The target is the UPF0122 protein GYA09_06720 from Bacillota.

Target sequence: MTVRDQMKKICYSSPEYVHEIALLRDLYEDLLTPRQREVAELRFDEDLSLSEIAQRLGISRQGCDDAIKRCVKALFLYEQKLGMKQKIERFDQCLKEIKELCETMDSSNWQEHRERALMIIDQNDAWGEYDNGV

Starting nanobody, numbered sequentially along the chain: QVQLVESGGALVQPGGSLRLSCAASGFTDIFASFRWYRQAPGKEREWVAGIRLFVNRISYEDSVKGRFTISRDDARNTVYLQMNSLKPEDTAVYYCAKLDTGIFGRAGTYWGQGTQVTVSS

Co-folded model of the target and the binder:
């Protein structure tokens, strides 16, 4: 799914996107313009309505809506290009898998679980080209 | 299964100070944020202050800037709101909210039960 396809599905006021936008802001807000950061803070941190933001900033309600949409579009585009959220989610999945192996480990399966955990770690470190023998 | 417990609300005189605590049970990842809201009788709940943990950024509503200070204690999984120079208009039930992004856990928004702050002579 391309960024443009995601943008067609995203209503930034929808509860289903509130947590994803929060994460993308934490990752990429320093790449936003100062104006984009300001509008995002008012909308997503302070919970101001479009009318309240428009009044605060002395702009039209439509101008405020457009600014928020451009901010959200920029965040998703940065993720498309940089993939930091995707990488963090991959690490989280690996940690969950290792945790499950440890939680289900017993005297009959410990060697298999150990080897599986090491494979998960080695596979996840494929972009790192350093010696793990230290 | 996140639970939030606010504490520290009390009756104080104008000009007084209070420190509110918001203690979270369960895991809080580095991408979470905490927010303080308040609701006076007959009024809508309003945002007061917030902290975003990963970027360590704090913001305040204009009427409390310079009087309120948010801080964090990661070891205790707790956020504080230091309220100085309290005014009668600060009288409200204060709520803590936590926004989790889903990294190392489940995405969600969680609310505490509230703590009463009353500022009167």
């Amino acid at each position: 799914m391309t960024v443009r396809d995601q943008m067609k599905k995203i209503c930034y006021s929808s509860p289903e996107y509130v947590h994803e936008i929060a994460l993308l802001r934490d990752l990429y807000e320093d790449l936003l313009t100062p104006r984009q950061r300001e509008v995002a803070e008012l909308r997503f941190d302070e919970d101001l309505s479009l009318s309240e933001i428009a009044q605060r900033l002395g702009i039209s309600r439509q101008g405020c809506d457009d600014a928020i949409k451009r901010c959200v579009k920029a965040l998703f585009l940065y993720e498309q290009k940089l993939g930091m959220k995707q990488k963090i989610e991959r690490f989280d999945q690996c940690l969950k898998e290792i945790k499950e192996l440890c939680e289900t480990m017993d005297s009959s399966n410990w060697q298999e679980h150990r080897e599986r955990a090491l494979m998960i770690i080695d596979q996840n470190d494929a972009w790192g080209e350093y010696d793990n023998g230290v | 299964q996140v639970q939030l417990v606010e504490s520290g609300g009390a009756l104080v005189q104008p000009g007084g100070s209070l420190r509110l605590s918001c203690a979270a049970s369960g895991f809080t990842d580095i991408f979470a944020s905490f927010r303080w809201y308040r609701q006076a009788p007959g009024k809508e709940r309003e945002w007061v202050a917030g902290i975003r943990l990963f970027v360590n950024r704090i913001s305040y509503e204009d009427s409390v800037k310079g009087r309120f200070t948010i801080s964090r204690d990661d070891a205790r999984n707790t956020v504080y709101l230091q309220m100085n120079s309290l005014k009668p208009e600060d009288t409200a039930v204060y709520y803590c909210a936590k926004l989790d992004t889903g990294i190392f856990g489940r995405a969600g928004t969680y609310w505490g039960q509230g703590t009463q702050v009353t500022v009167s002579s």

All structures and changes in binding described here are computed, not measured.

## Candidate 1: position 103

Ile103 to Met, in the nanobody's CDR3, is expected to enhance affinity. Isoleucine touches the target's Leu23 and Ile88; methionine keeps both and adds Lys85 and Glu89, probably because its longer, flexible chain reaches further along that helix. Target Ile88 also exchanges its contact with binder Phe31 for one with Phe104. This candidate becomes the parent.

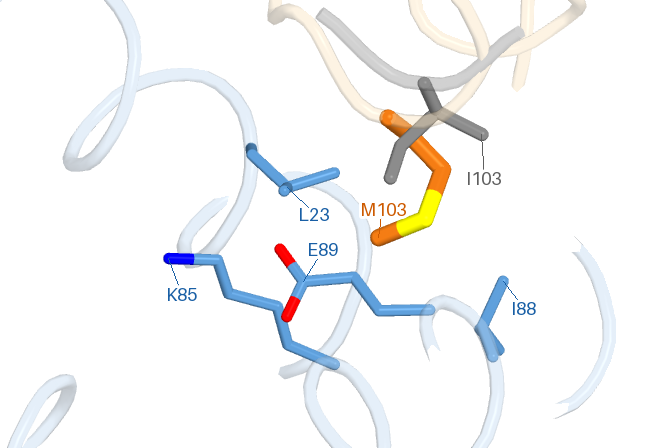
Ile103 to Met, with the old side chain gray, the new one orange, and target Leu23, Lys85, Ile88 and Glu89 blue. Throughout, dashed lines are the polar contacts of just the one model drawn; the text follows the consensus of the predictions, so the two can differ.

## Candidate 2: position 101

Thr101 to Ile, also in CDR3, is predicted to diminish binding. Threonine lies against target Ala22 and Leu23, while isoleucine meets only Leu23. The binder's Phe31 and Phe104 gain contacts, but its Met103 loses target Leu23, Ile88 and Glu89, suggesting that the larger branched residue unsettles the loop.

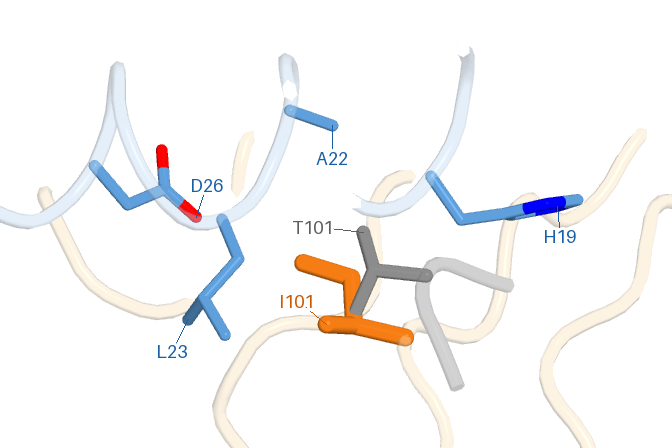
Thr101 to Ile beside target His19, Ala22, Leu23 and Asp26.

## Candidate 3: position 103

With Met103 to Arg, the modelled interface deteriorates. Arginine retains target Ile88 and forms a salt bridge with Asp92, but gives up Leu23, Lys85 and Glu89, and neighboring CDR3 contacts rearrange. The new charge pair apparently cannot repay the loss of methionine's nonpolar packing, so the parent stands.

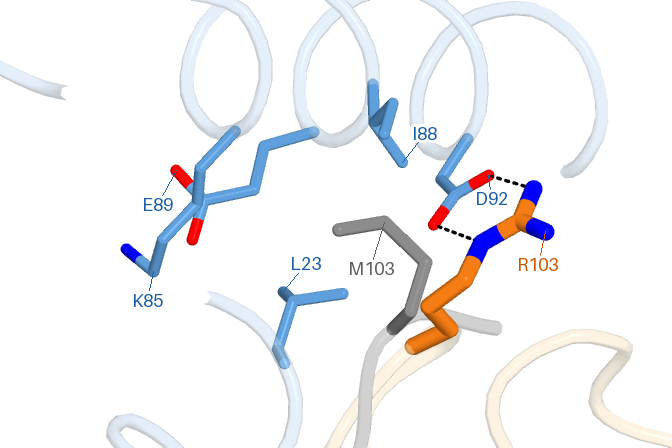
Met103 to Arg among target Leu23, Lys85, Ile88, Glu89 and Asp92.

## Candidate 4: position 101

Thr101 to Tyr is predicted to boost binding. Tyrosine preserves the contacts with target Ala22 and Leu23 and extends to Asp26, so its broad ring plausibly covers more of the helix face. Binder Phe104 gains a backbone hydrogen bond to target Lys96, while Met103 lets go of target Glu89. The new parent carries both Tyr101 and Met103.

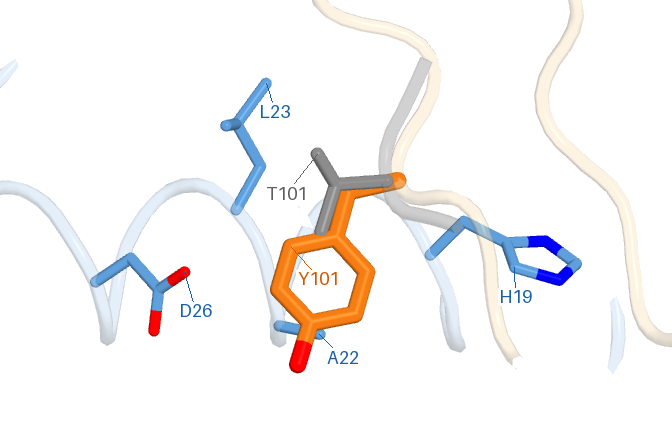
Thr101 to Tyr beside target His19, Ala22, Leu23 and Asp26.

## Candidate 5: position 35

Arg35 to Leu, in CDR1, is strongly disfavored by the calculation. Arginine makes a hydrogen bond to the backbone of target Phe44 and a salt bridge with Asp47 in a target loop. Leucine's side chain can do neither, which is the likely cause, although this complex is too uncertain to read its contacts. Arg35 stays.

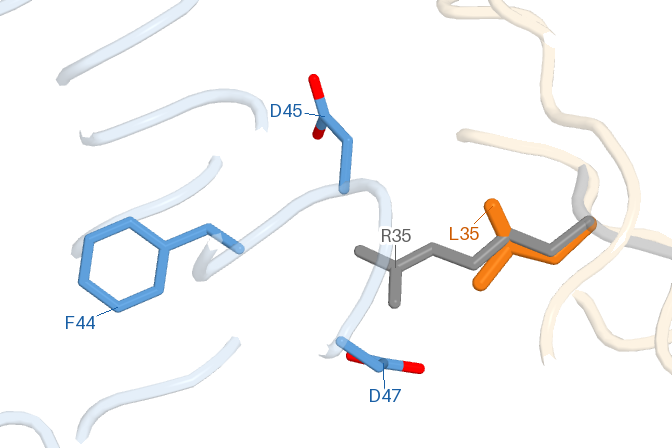
Arg35 to Leu, laid onto the parent's pose, with target Phe44, Asp45 and Asp47.

## Candidate 6: position 57

Arg57 to Lys, in CDR2, leaves predicted affinity about the same. Arginine forms a salt bridge with target Glu29 but also sits near the positive Arg37; lysine only grazes Glu29. Losing an attraction and a repulsion together may even out. The parent is kept.

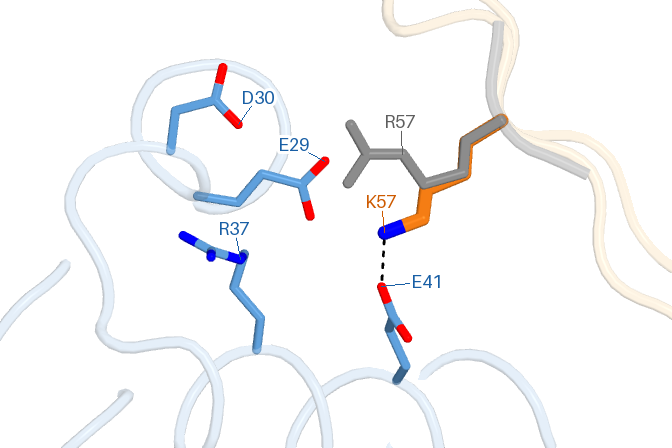
Arg57 to Lys near target Glu29, Asp30, Arg37 and Glu41.

## Candidate 7: position 109

The calculation is indifferent to Thr109 to Asn in CDR3, and the replacement is not retained. Threonine's hydrogen bond to target His19 gives way to a marginal contact, and binder Gly108 loses its backbone bond to the same histidine. These bonds seem to contribute little, perhaps because water can replace them.

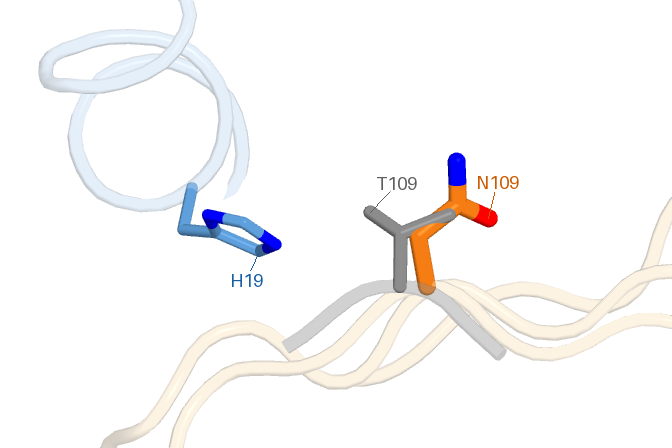
Thr109 to Asn next to target His19.

## Candidate 8: position 52

Arg52 to His, in CDR2, is expected to reduce affinity. Although close to target Arg25, the arginine forms salt bridges with Asp26, Glu29 and Asp45. Histidine offers hydrogen bonds to the aspartates instead, and binder Phe31 and Phe54 lose touch with Asp26. A shorter, mostly neutral residue seems a poor match for this acidic cluster, even with binder Arg57 now pairing with Asp45.

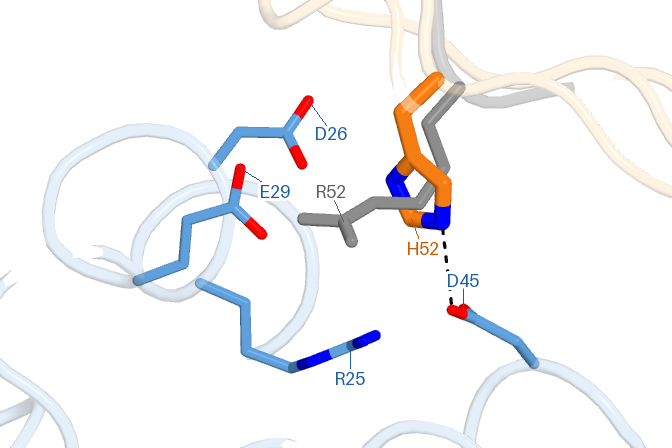
Arg52 to His among target Arg25, Asp26, Glu29 and Asp45.

## Candidate 9: position 54

After Phe54 to His in CDR2, predicted binding is essentially unchanged. Either ring rests against target Asp26, suggesting that this contact tolerates a more polar aromatic residue without profiting from it. The parent keeps phenylalanine.

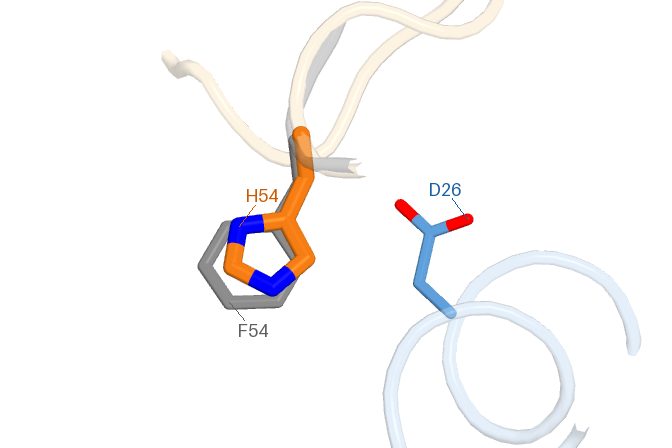
Phe54 to His next to target Asp26.

## Candidate 10: position 107

The candidate carrying Ala107 to Thr in CDR3 is expected to be a weaker binder. Both residues touch target His19, so the differences lie elsewhere. Binder Tyr101 and Phe31 gain contacts, but Phe104 loses target Ile88 and its backbone hydrogen bond to Lys96. The added bulk may displace the loop, though these mixed changes do not settle the cause.

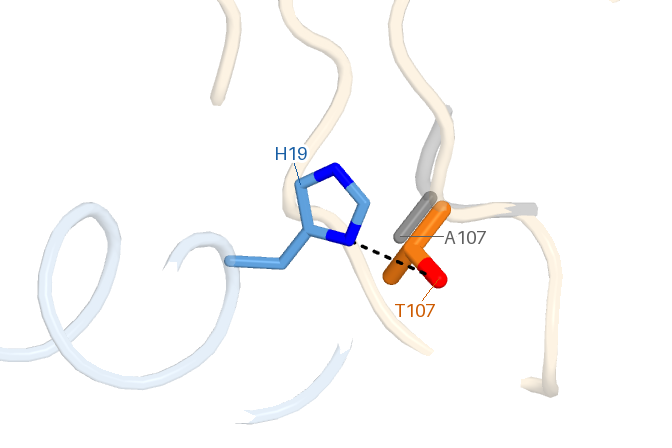
Ala107 to Thr next to target His19.

## Candidate 11: position 52

Arg52 to Gly is predicted to diminish binding sharply. The salt bridges to target Asp26, Glu29 and Asp45 vanish, leaving a faint contact with Asp26. The nanobody shifts: its Phe31 leaves target Leu23, Asp26 and Leu27, and its Glu61 approaches the like-charged target Glu46. Arg52 therefore appears to help position the whole binder, and it stays.

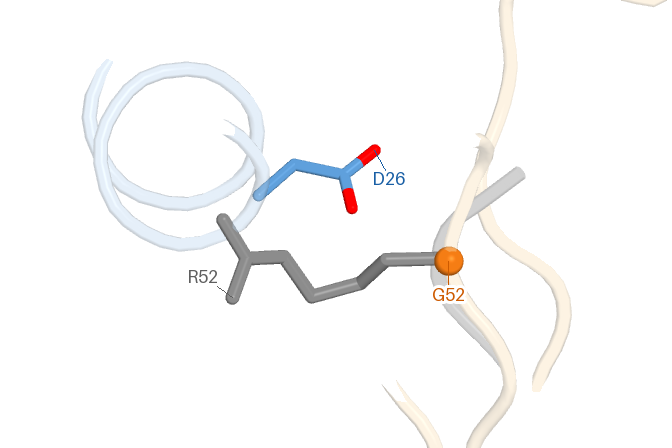
Arg52 to Gly near target Asp26, with the parent laid onto the new pose.

## Candidate 12: position 57

Arg57 to Asn is neither favored nor disfavored by the calculation. Asparagine gives up the salt bridge to target Glu29, escapes Arg37 and merely brushes Glu41. Positive charge looks dispensable here, but with no gain the parent stands.

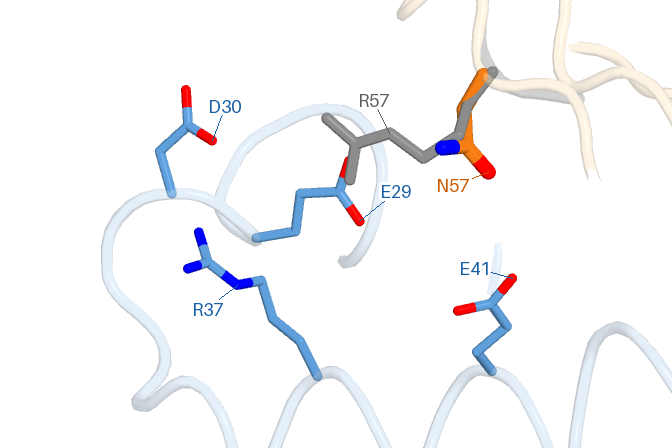
Arg57 to Asn near target Glu29, Asp30, Arg37 and Glu41.

## Candidate 13: position 57

With Arg57 to Ile, expected affinity holds steady. Isoleucine still lies against target Glu29, without the salt bridge or the repulsion from Arg37. Charged, polar and nonpolar residues thus fare alike, suggesting that this position adds little on balance. Arginine remains.

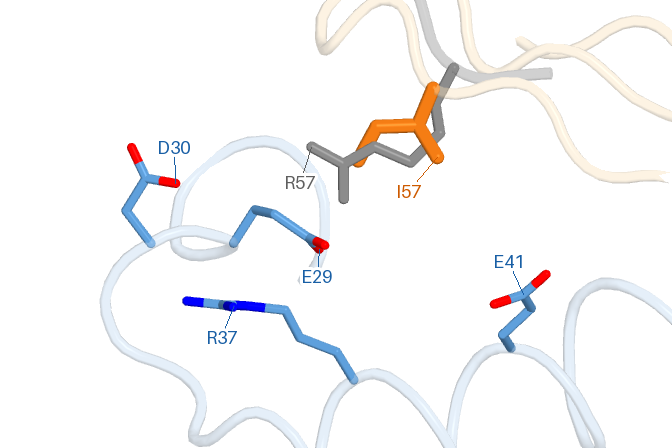
Arg57 to Ile near target Glu29, Asp30, Arg37 and Glu41.

## Candidate 14: position 55

Val55 to Ile, in CDR2, makes no appreciable difference to predicted binding and is not carried forward. Isoleucine keeps valine's contact with target Asp26 and adds Glu29, while binder Arg57 gains a salt bridge to target Glu41. The contacts do not explain why these additions bring no benefit.

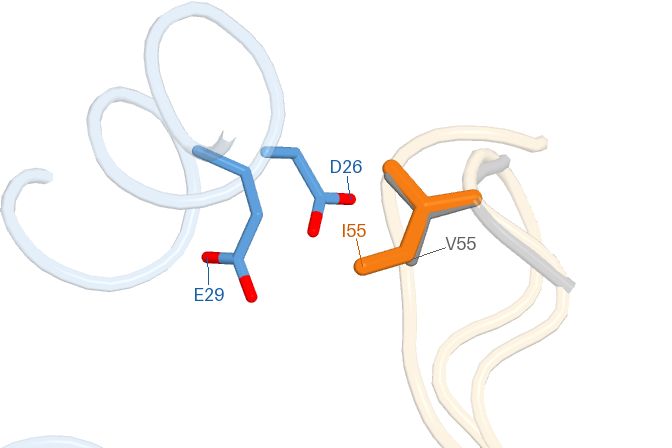
Val55 to Ile beside target Asp26 and Glu29.

## Candidate 15: position 101

Tyr101 to Lys is expected to reduce affinity. Lysine still meets target Ala22 and Leu23 and turns the Asp26 contact into a salt bridge. However, binder Met103 loses target Lys85, and binder Phe104 loses target Ile88. The ring probably supports CDR3 packing better than a flexible charged chain does.

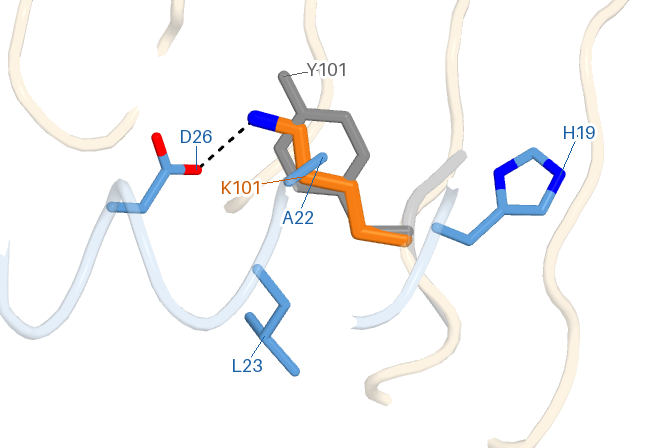
Tyr101 to Lys beside target His19, Ala22, Leu23 and Asp26.

## Candidate 16: position 101

Tyr101 to Ser is disfavored by the calculation. Serine reaches only target Leu23, leaving the contacts with Ala22 and Asp26 unmade. A hydroxyl without the ring seems unable to span this stretch of helix, and the parent keeps tyrosine.

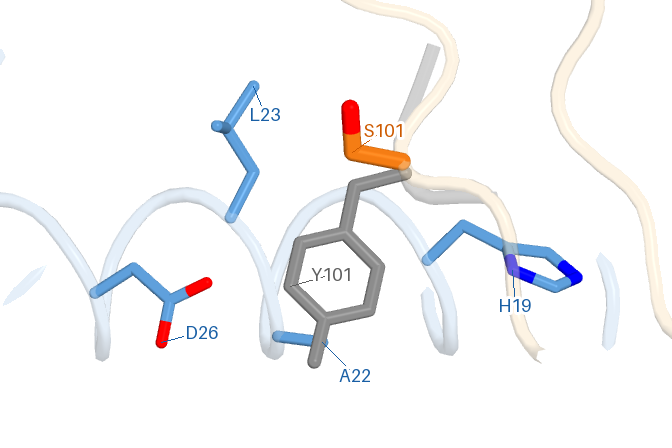
Tyr101 to Ser beside target His19, Ala22, Leu23 and Asp26.

## What the predictions favor

The best design is candidate 4, which combines Ile103 to Met with Thr101 to Tyr. It is expected to be a much stronger binder than the starting nanobody, and its interface is modelled with confidence.

Final sequence: QVQLVESGGALVQPGGSLRLSCAASGFTDIFASFRWYRQAPGKEREWVAGIRLFVNRISYEDSVKGRFTISRDDARNTVYLQMNSLKPEDTAVYYCAKLDYGMFGRAGTYWGQGTQVTVSS

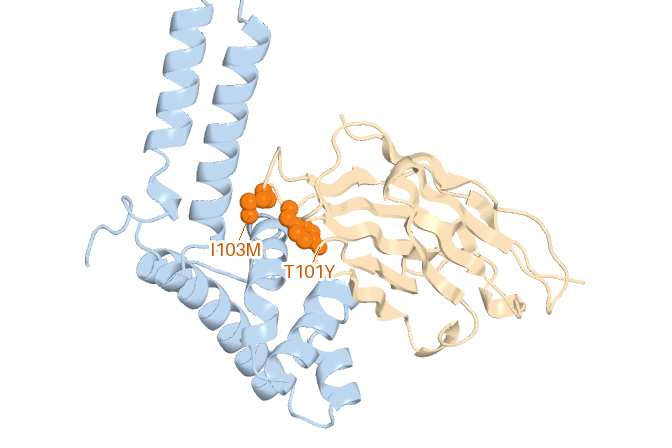
The final complex, with the target pale blue, the binder pale orange, and the replaced side chains Tyr101 and Met103 as orange spheres.

The predictions favor two arginine anchors on the binder: Arg35 facing target Asp47 and the Phe44 backbone, and Arg52 within the cluster of target Asp26, Glu29 and Asp45. In CDR3 they favor broad packing, with an aromatic tyrosine at 101 across target Ala22, Leu23 and Asp26, and a flexible, nonpolar methionine at 103 linking target Leu23 with Lys85 and Ile88. Binder Phe31, Tyr37, Trp47 and Phe104 also line the interface, but no replacement tests them.

Binder positions 54, 55, 57 and 109 tolerate the replacements tried, with no predicted gain. The calculation argues against trading either anchor for a shorter, neutral residue, placing a small or branched residue at 101, or enlarging Ala107 to threonine. It also disfavors lysine at 101 and arginine at 103, where a new salt bridge comes at the expense of packing.